User: The binding site on UPF0235 protein DEALK_10200 includes a phenylalanine in a loop, an oily ring right beside a histidine. A 91-residue minibinder is modelled against it, and I want to know what would make that binder better.
Target sequence: MSQAYVNFRVQPGAKKTEAVGFYAGSIKIKVAAVPEKGAANAALIEYLSRELGLPKDAIQIIRGHFGRNKSVAFEGLTPEEVKRRLIP
Starting binder: DRFLDFIMSEIERMLGGNGESFFGLSEKQLRKMVRKMIKVFRKGLSEKEEKKELYKLLKKYNFSKEDILDIIKVFMFFAKEYMKKVAAENQ

Modelled complex:
Amino acid sequence: MSQAYVNFRVQPGAKKTEAVGFYAGSIKIKVAAVPEKGAANAALIEYLSRELGLPKDAIQIIRGHFGRNKSVAFEGLTPEEVKRRLIP
Amino acid sequence: DRFLDFIMSEIERMLGGNGESFFGLSEKQLRKMVRKMIKVFRKGLSEKEEKKELYKLLKKYNFSKEDILDIIKVFMFFAKEYMKKVAAENQ
Repeated sequence: MSQAYVNFRVQPGAKKTEAVGFYAGSIKIKVAAVPEKGAANAALIEYLSRELGLPKDAIQIIRGHFGRNKSVAFEGLTPEEVKRRLIP
Repeated sequence: DRFLDFIMSEIERMLGGNGESFFGLSEKQLRKMVRKMIKVFRKGLSEKEEKKELYKLLKKYNFSKEDILDIIKVFMFFAKEYMKKVAAENQ
């Protein structure tokens, strides 16, 4: 089974972390307070794990570790299922 | 080369088919770079030494330090996925 890849545009500085819509083929996500890069990525993975019902090890940031445009691999869901669950 | 073709295909899938380049490289440039990275991978080095060699290789390109680190992570992720695929094919 192939990994599902979904692209995200991360907007830091929000009061809470939430997916807010689609942007040019990516999902736009607001992320609460980002004191350092590792914390932002961990917060993103925690949010996605909770919202999708996937264990954290089924979710890996594979591109954009240091930037706001990120590619994330998901095990166990299709890209369409991920998008539908995050932006119903 | 199956390995090279796998990595090129997975990069294209990750980019979403929108004609986006991988870190500003043409397909031909990317294929050439990935081929060199595969040669490093096939040396069978420890993970630490492999990352060091890949970093040295990628420093020859005009990438930022952050981009080099991202490229290494992308490559190592797909290389691991390829090895899983090959192992599954032998079942």
What holds the two together?

Reply: That ring is the target's Phe66, covered by Glu66 and Leu69 on the binder's helix 4. Next to them, binder Asp70 hydrogen-bonds to target His65 and to the backbone of Gly64 and His65. Further along helix 4, Phe77 and Phe78 lie over a greasy patch around target Ile62. Helix 1 adds Glu10, Arg13 and Met14, which gather around target Tyr5. Structures and binding outcomes alike are computed here, not measured, and only experiments could confirm them.

User: Suppose someone swapped in Glu66Arg + Asp70Ala, both on helix 4. Would that be an upgrade for binding?

Reply: No, a large downgrade is predicted, and the baseline stays as it is. Glu66 lies against target Phe66, while Asp70 makes the hydrogen bonds to Gly64 and His65. The variant can't be placed on the target with confidence, so its new contacts are unknown. A likely factor is that alanine has no polar group to replace aspartate's hydrogen bonds, though the pair doesn't show how much each substitution costs.

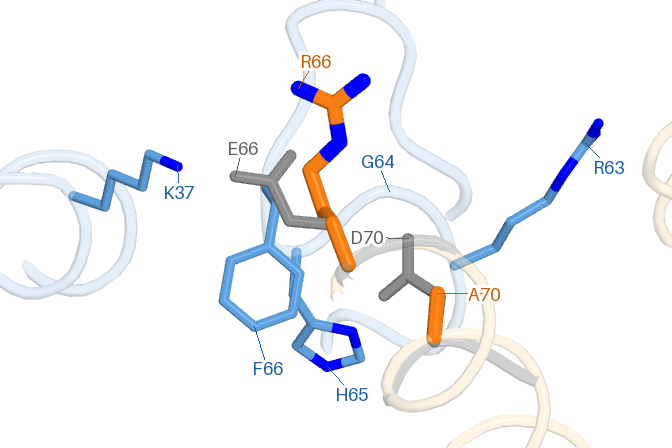
Glu66Arg + Asp70Ala laid onto the earlier design's pose, with old side chains gray, new ones orange, and target Arg63, Gly64, His65 and Phe66 in blue. Only one of the repeated predictions is pictured each time, with dashes for its possible hydrogen bonds; the discussion ignores those that don't recur across predictions.

User: Is binding to the target diminished in the Arg35Lys + Glu66Asn variant? Residue 35 is on helix 2.

Reply: No, it is predicted to be enhanced, by a plain margin, so Lys35 and Asn66 join the baseline. Residue 35 has no steady contact with the target before or after. Asn66 still rests against target Phe66, as Glu66 did. Perhaps a neutral side chain suits that aromatic ring better than a charged one, but the two substitutions came together and the credit can't be divided.

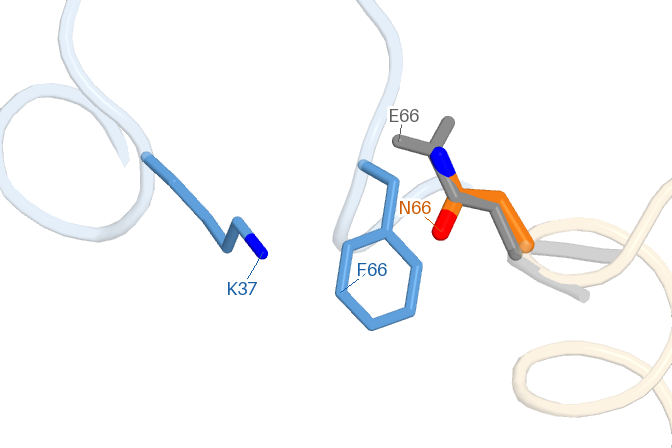
Glu66Asn beside target Phe66.

User: Can the Met14Phe + Asp70Glu variant out-bind the baseline?

Reply: No, it is predicted to fall far short, and neither substitution is kept. Met14, on helix 1, nestles among target Tyr5, Ile62, Arg63 and Ser71, and its backbone hydrogen-bonds to Asn7. Asp70 holds the Gly64-His65 stretch. No reliable pose emerges for the variant. Phenylalanine is bulkier and more rigid than methionine, and glutamate is longer than aspartate, so either could be a poor fit; the pair leaves that open.

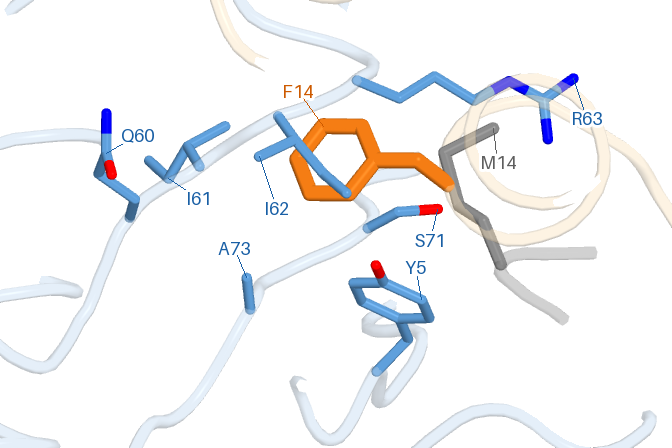
Met14Phe laid onto the earlier design's pose, near target Tyr5, Ile62, Arg63 and Ser71.

User: May I ask whether the Leu69Lys + Phe77Val variant binds the target less or more avidly than the baseline?

Reply: Far less avidly, according to the predictions, so the baseline is unchanged. Leu69 covers target Phe66, and Phe77 reaches Gln3, Gln60 and Ile62. How the variant would sit is uncertain. The probable trouble is lost greasy surface: lysine brings a charge to an oily contact, and valine is much smaller than phenylalanine. Which matters more can't be told from this pair.

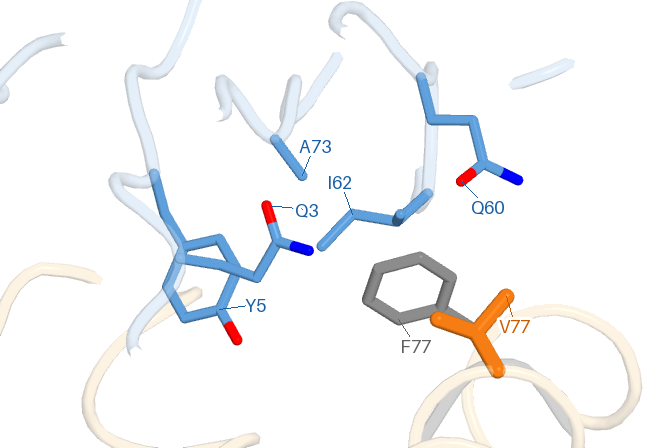
Phe77Val laid onto the earlier design's pose, near target Gln3, Tyr5, Gln60, Ile62 and Ala73.

User: Suppose someone swapped in Glu10Arg + Met14Trp on helix 1. Would that be an upgrade?

Reply: No, a steep downgrade is expected, and both residues stay as they were. Glu10 hydrogen-bonds to target Tyr5, and Met14 fills the space between Tyr5, Ile62, Arg63 and Ser71. The variant has no trustworthy placement. One substitution reverses a charge and the other brings in a much larger side chain; either may be at fault.

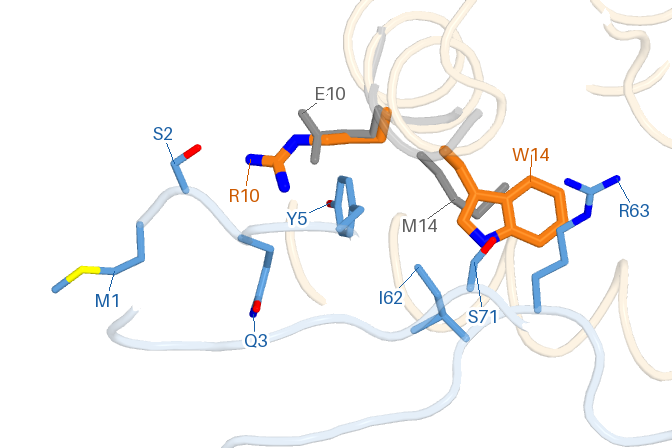
Glu10Arg + Met14Trp laid onto the earlier design's pose, near target Gln3, Tyr5, Ile62, Arg63 and Ser71.

User: Is binding diminished in the Arg13Trp + Phe77Trp variant?

Reply: Yes, it is predicted to be strongly diminished, so the baseline holds. Arg13 hydrogen-bonds to the backbone of target Gln3 and lies along Tyr5, while Phe77 covers Gln3, Gln60 and Ile62. The predicted complex is too uncertain to read new contacts from. Tryptophan lacks arginine's charge and is larger than phenylalanine, so both sites may suffer, but their shares can't be separated.

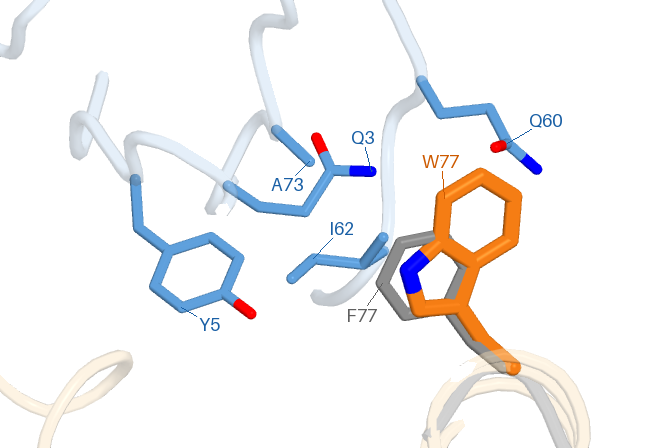
Phe77Trp laid onto the earlier design's pose, near target Gln3, Tyr5, Gln60, Ile62 and Ala73.

User: Can the Val74Thr variant, changed only on helix 4, out-bind the baseline?

Reply: Yes, it is predicted to, by a plain margin, and Thr74 is carried forward. Val74 rested against target Arg63. Thr74 instead hydrogen-bonds to the backbone of Ile62, while binder Phe22 and Asp70 now lie against Arg63. With a single substitution the gain belongs to this position, and the likely reason is threonine's hydroxyl, which valine lacks.

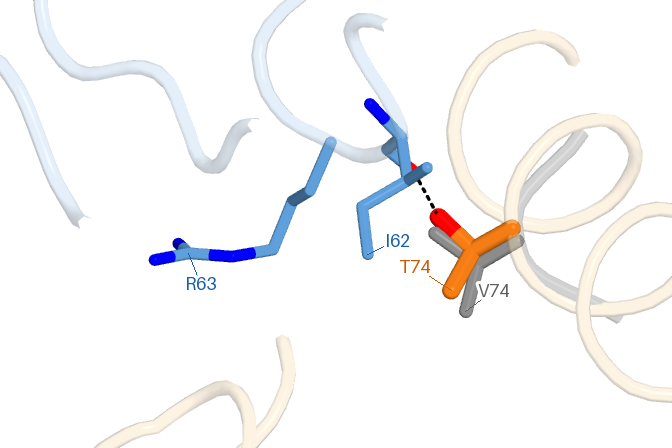
Val74Thr beside target Ile62 and Arg63.

User: Does the Phe22Ile + Leu69Asn variant bind less or more avidly than the baseline? Residue 22 is in a loop.

Reply: Far less avidly, by prediction, and neither substitution is adopted. Phe22 lies against target Arg63, and Leu69 against Phe66. The variant yields no dependable pose. It gives up an aromatic ring at one site and an oily side chain at the other, and either loss could plausibly hurt.

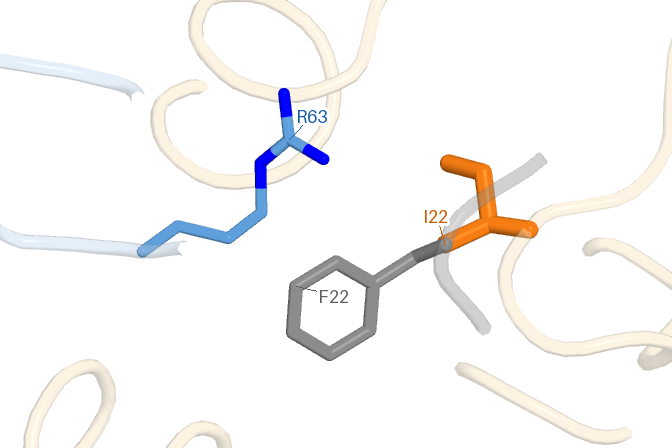
Phe22Ile laid onto the earlier design's pose, near target Arg63.

User: Suppose someone swapped in Asn66Glu + Thr74Val, putting back both original residues. Would that be an upgrade?

Reply: No, a large downgrade is predicted, so Asn66 and Thr74 remain. Asn66 touches target Phe66, and Thr74 hydrogen-bonds to the backbone of Ile62, which valine's side chain cannot do. The variant's position on the target is unclear. Thr74Val alone would merely restore the previous baseline, which ranked plainly rather than drastically lower. That suggests Glu66 adds to the damage, at least in this combination.

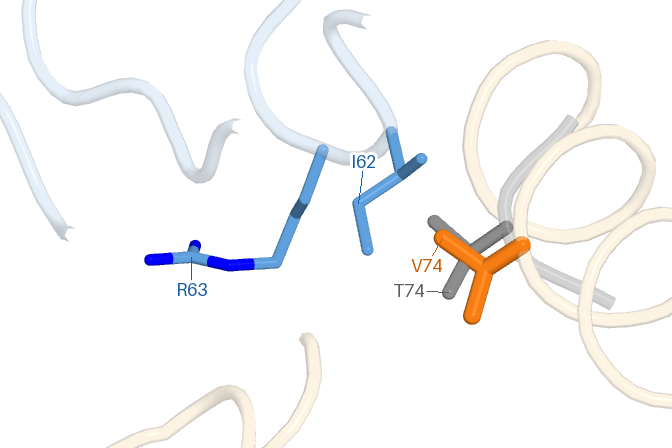
Thr74Val beside target Ile62 and Arg63.

User: Is binding diminished in the Phe77Tyr variant?

Reply: No, it is predicted to be undiminished, but not improved either, so Phe77 stays. Tyr77 keeps the contacts with target Gln60, Ile62 and Ala73 and loses the one with Gln3. The aromatic ring, common to both residues, probably does most of the work, and the added hydroxyl finds no listed hydrogen bond.

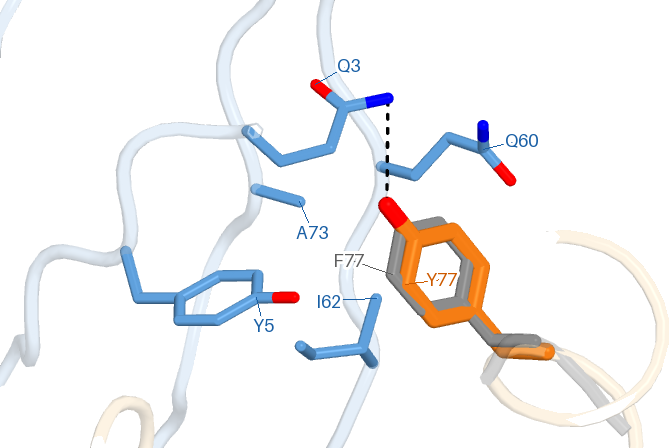
Phe77Tyr near target Gln3, Gln60, Ile62 and Ala73.

User: Can the Lys73Arg variant, also on helix 4, out-bind the baseline?

Reply: No, the prediction is roughly a tie, and Lys73 is kept. Both side chains lie against target His65. They also share a positive charge, which may be why so little changes.

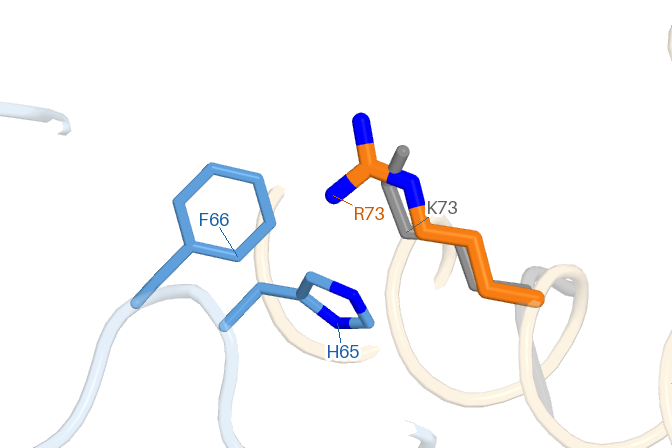
Lys73Arg beside target His65 and Phe66.

User: Does the Leu15Met + Asn18His variant bind less or more avidly? One residue is on helix 1, the other in the loop after it.

Reply: Far less avidly, the predictions say, and the baseline stands. That is surprising, since Leu15 only grazes target Asn7 and Arg63, and Asn18 only grazes Ala24 and Gly25. The variant has no confident placement, and such light contacts don't explain so large a drop.

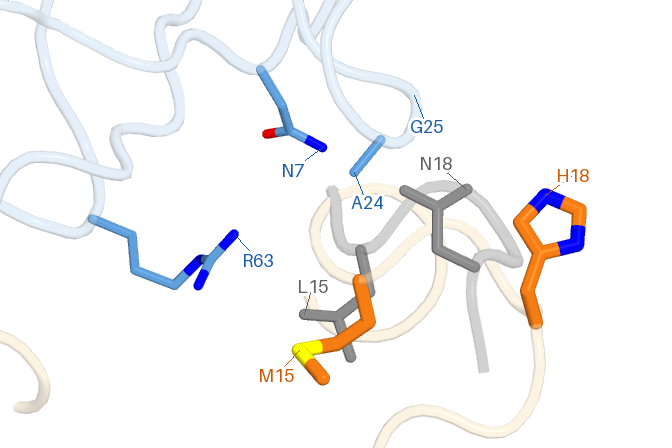
Leu15Met + Asn18His laid onto the earlier design's pose, near target Asn7, Ala24, Gly25 and Arg63.

User: Suppose someone swapped in Leu69Phe + Lys73Phe. Would two new rings be an upgrade?

Reply: No, more of a wash by prediction, so Leu69 and Lys73 stay. Phe69 touches target His65 as well as Phe66, and Phe73 touches Ile62 as well as His65. The contacts don't show why this extra reach brings no gain. Still, the pair is tolerated, in keeping with an oily side chain at position 69.

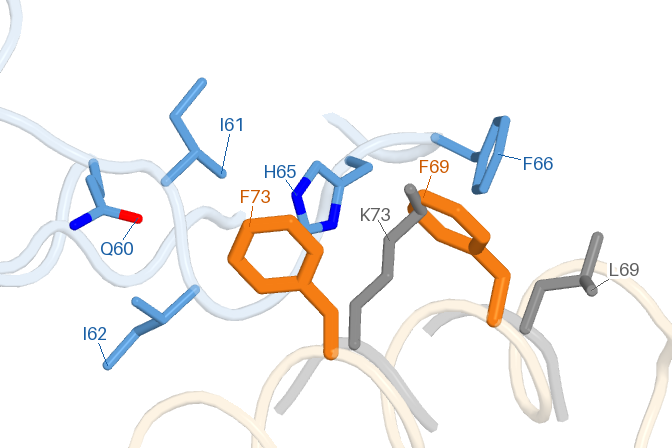
Leu69Phe + Lys73Phe near target Ile62, His65 and Phe66.

User: Is binding diminished in the Phe77Val + Glu81Gln variant?

Reply: Yes, strongly diminished by prediction, and neither substitution is kept. Val77 still reaches target Gln60 and Ile62 but loses Gln3 and Ala73. Gln81 gains a hydrogen bond to Gln3, where Glu81 made only slight contact. Elsewhere, binder Phe22 and Phe23 come away from Arg63. Valine's smaller size is a likely cause, though Glu81Gln can't be cleared.

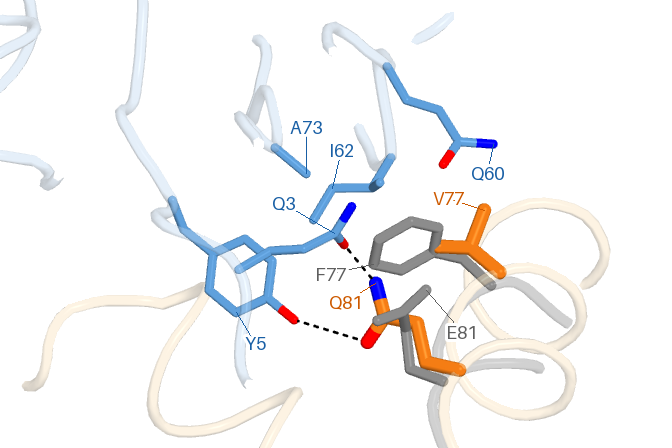
Phe77Val + Glu81Gln near target Gln3, Gln60, Ile62 and Ala73.

User: Can the Glu10Lys + Arg13Gln variant out-bind the baseline?

Reply: No, it is predicted to fall far short, so Glu10 and Arg13 remain. Both touch target Tyr5; Glu10 hydrogen-bonds to it, and Arg13 to the backbone of Gln3. No pose for the variant can be relied on. The substitutions reverse one charge and remove another, which probably unsettles this corner, but the blame can't be divided.

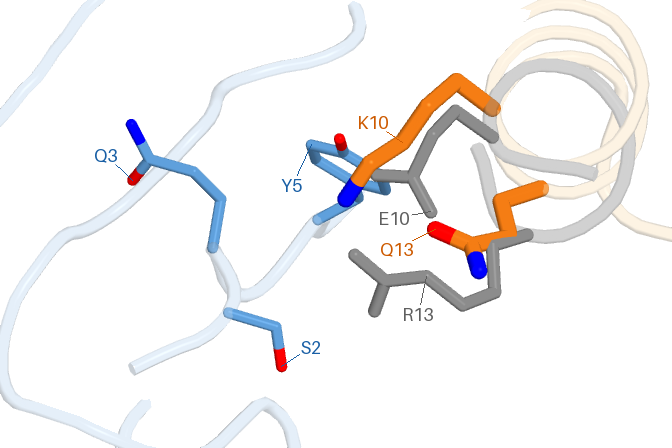
Glu10Lys + Arg13Gln laid onto the earlier design's pose, near target Ser2, Gln3 and Tyr5.

User: Does the Phe23Tyr + Lys73Leu variant bind less or more avidly than the baseline? Residue 23 is in the loop beside Phe22.

Reply: More avidly, by a plain predicted margin, so Tyr23 and Leu73 enter the baseline. Leu73 lies against target His65, as Lys73 did. Tyr23 has only slight contact with Arg63, where Phe23 had more, while binder Leu15 now rests on Arg63. Leucine's oily, uncharged side chain may suit this spot, but the contacts don't settle which substitution helps.

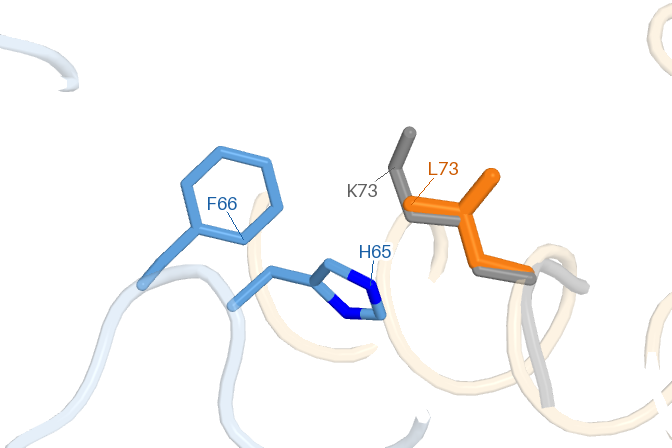
Lys73Leu beside target His65 and Phe66.

User: Which design stands best overall, and what does it carry?

Reply: The current baseline does, and it is predicted to bind far better than the starting design. It carries Phe23Tyr, Arg35Lys, Glu66Asn, Lys73Leu and Val74Thr. Its modelled interface also shows binder Glu20 in a salt bridge with target Arg63.
Best design: DRFLDFIMSEIERMLGGNGESFYGLSEKQLRKMVKKMIKVFRKGLSEKEEKKELYKLLKKYNFSKNDILDIILTFMFFAKEYMKKVAAENQ

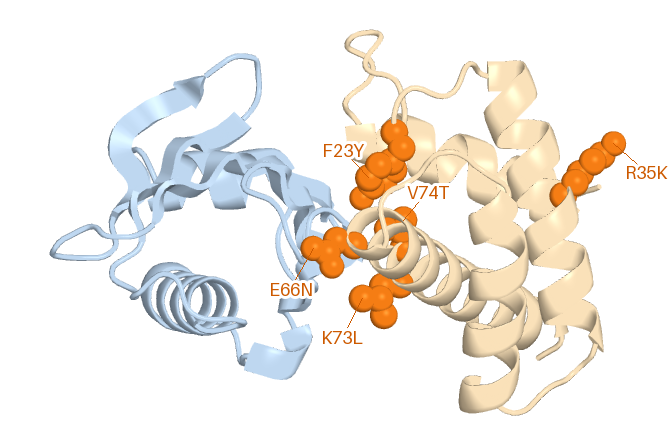
The whole complex, target pale blue and binder pale orange, with the side chains that differ from the start as orange spheres.

User: So what does this target want from a binder?

Reply: On helix 4, the predictions favor an aromatic ring at position 77, over target Ile62 and its neighbors: tyrosine matches phenylalanine, while valine, and tryptophan in its one pairing, appear only in variants that fall sharply. Position 69 wants an oily side chain against target Phe66; leucine and phenylalanine are compatible with good binding, whereas lysine and asparagine appear only in failing pairs. Position 66, facing the same ring, seems to prefer neutral asparagine to a charged residue. Position 74 wants threonine, for its hydrogen bond to the backbone of Ile62, the best-isolated gain here. Position 73 is forgiving, with leucine the favored choice so far. Aspartate at 70 is best left alone, since both variants that alter it do badly.

On helix 1, keep Glu10 and Arg13 around target Tyr5, and Met14 in its pocket. Every variant that changes them is predicted to be much worse, although always with two substitutions at once, so the weight of each residue remains uncertain. Avoid reversing the charge at 10, dropping it at 13, or forcing a bulky ring in at 14. Treat Leu15, Asn18 and Phe22 with care too: their changes also came in pairs that fared badly.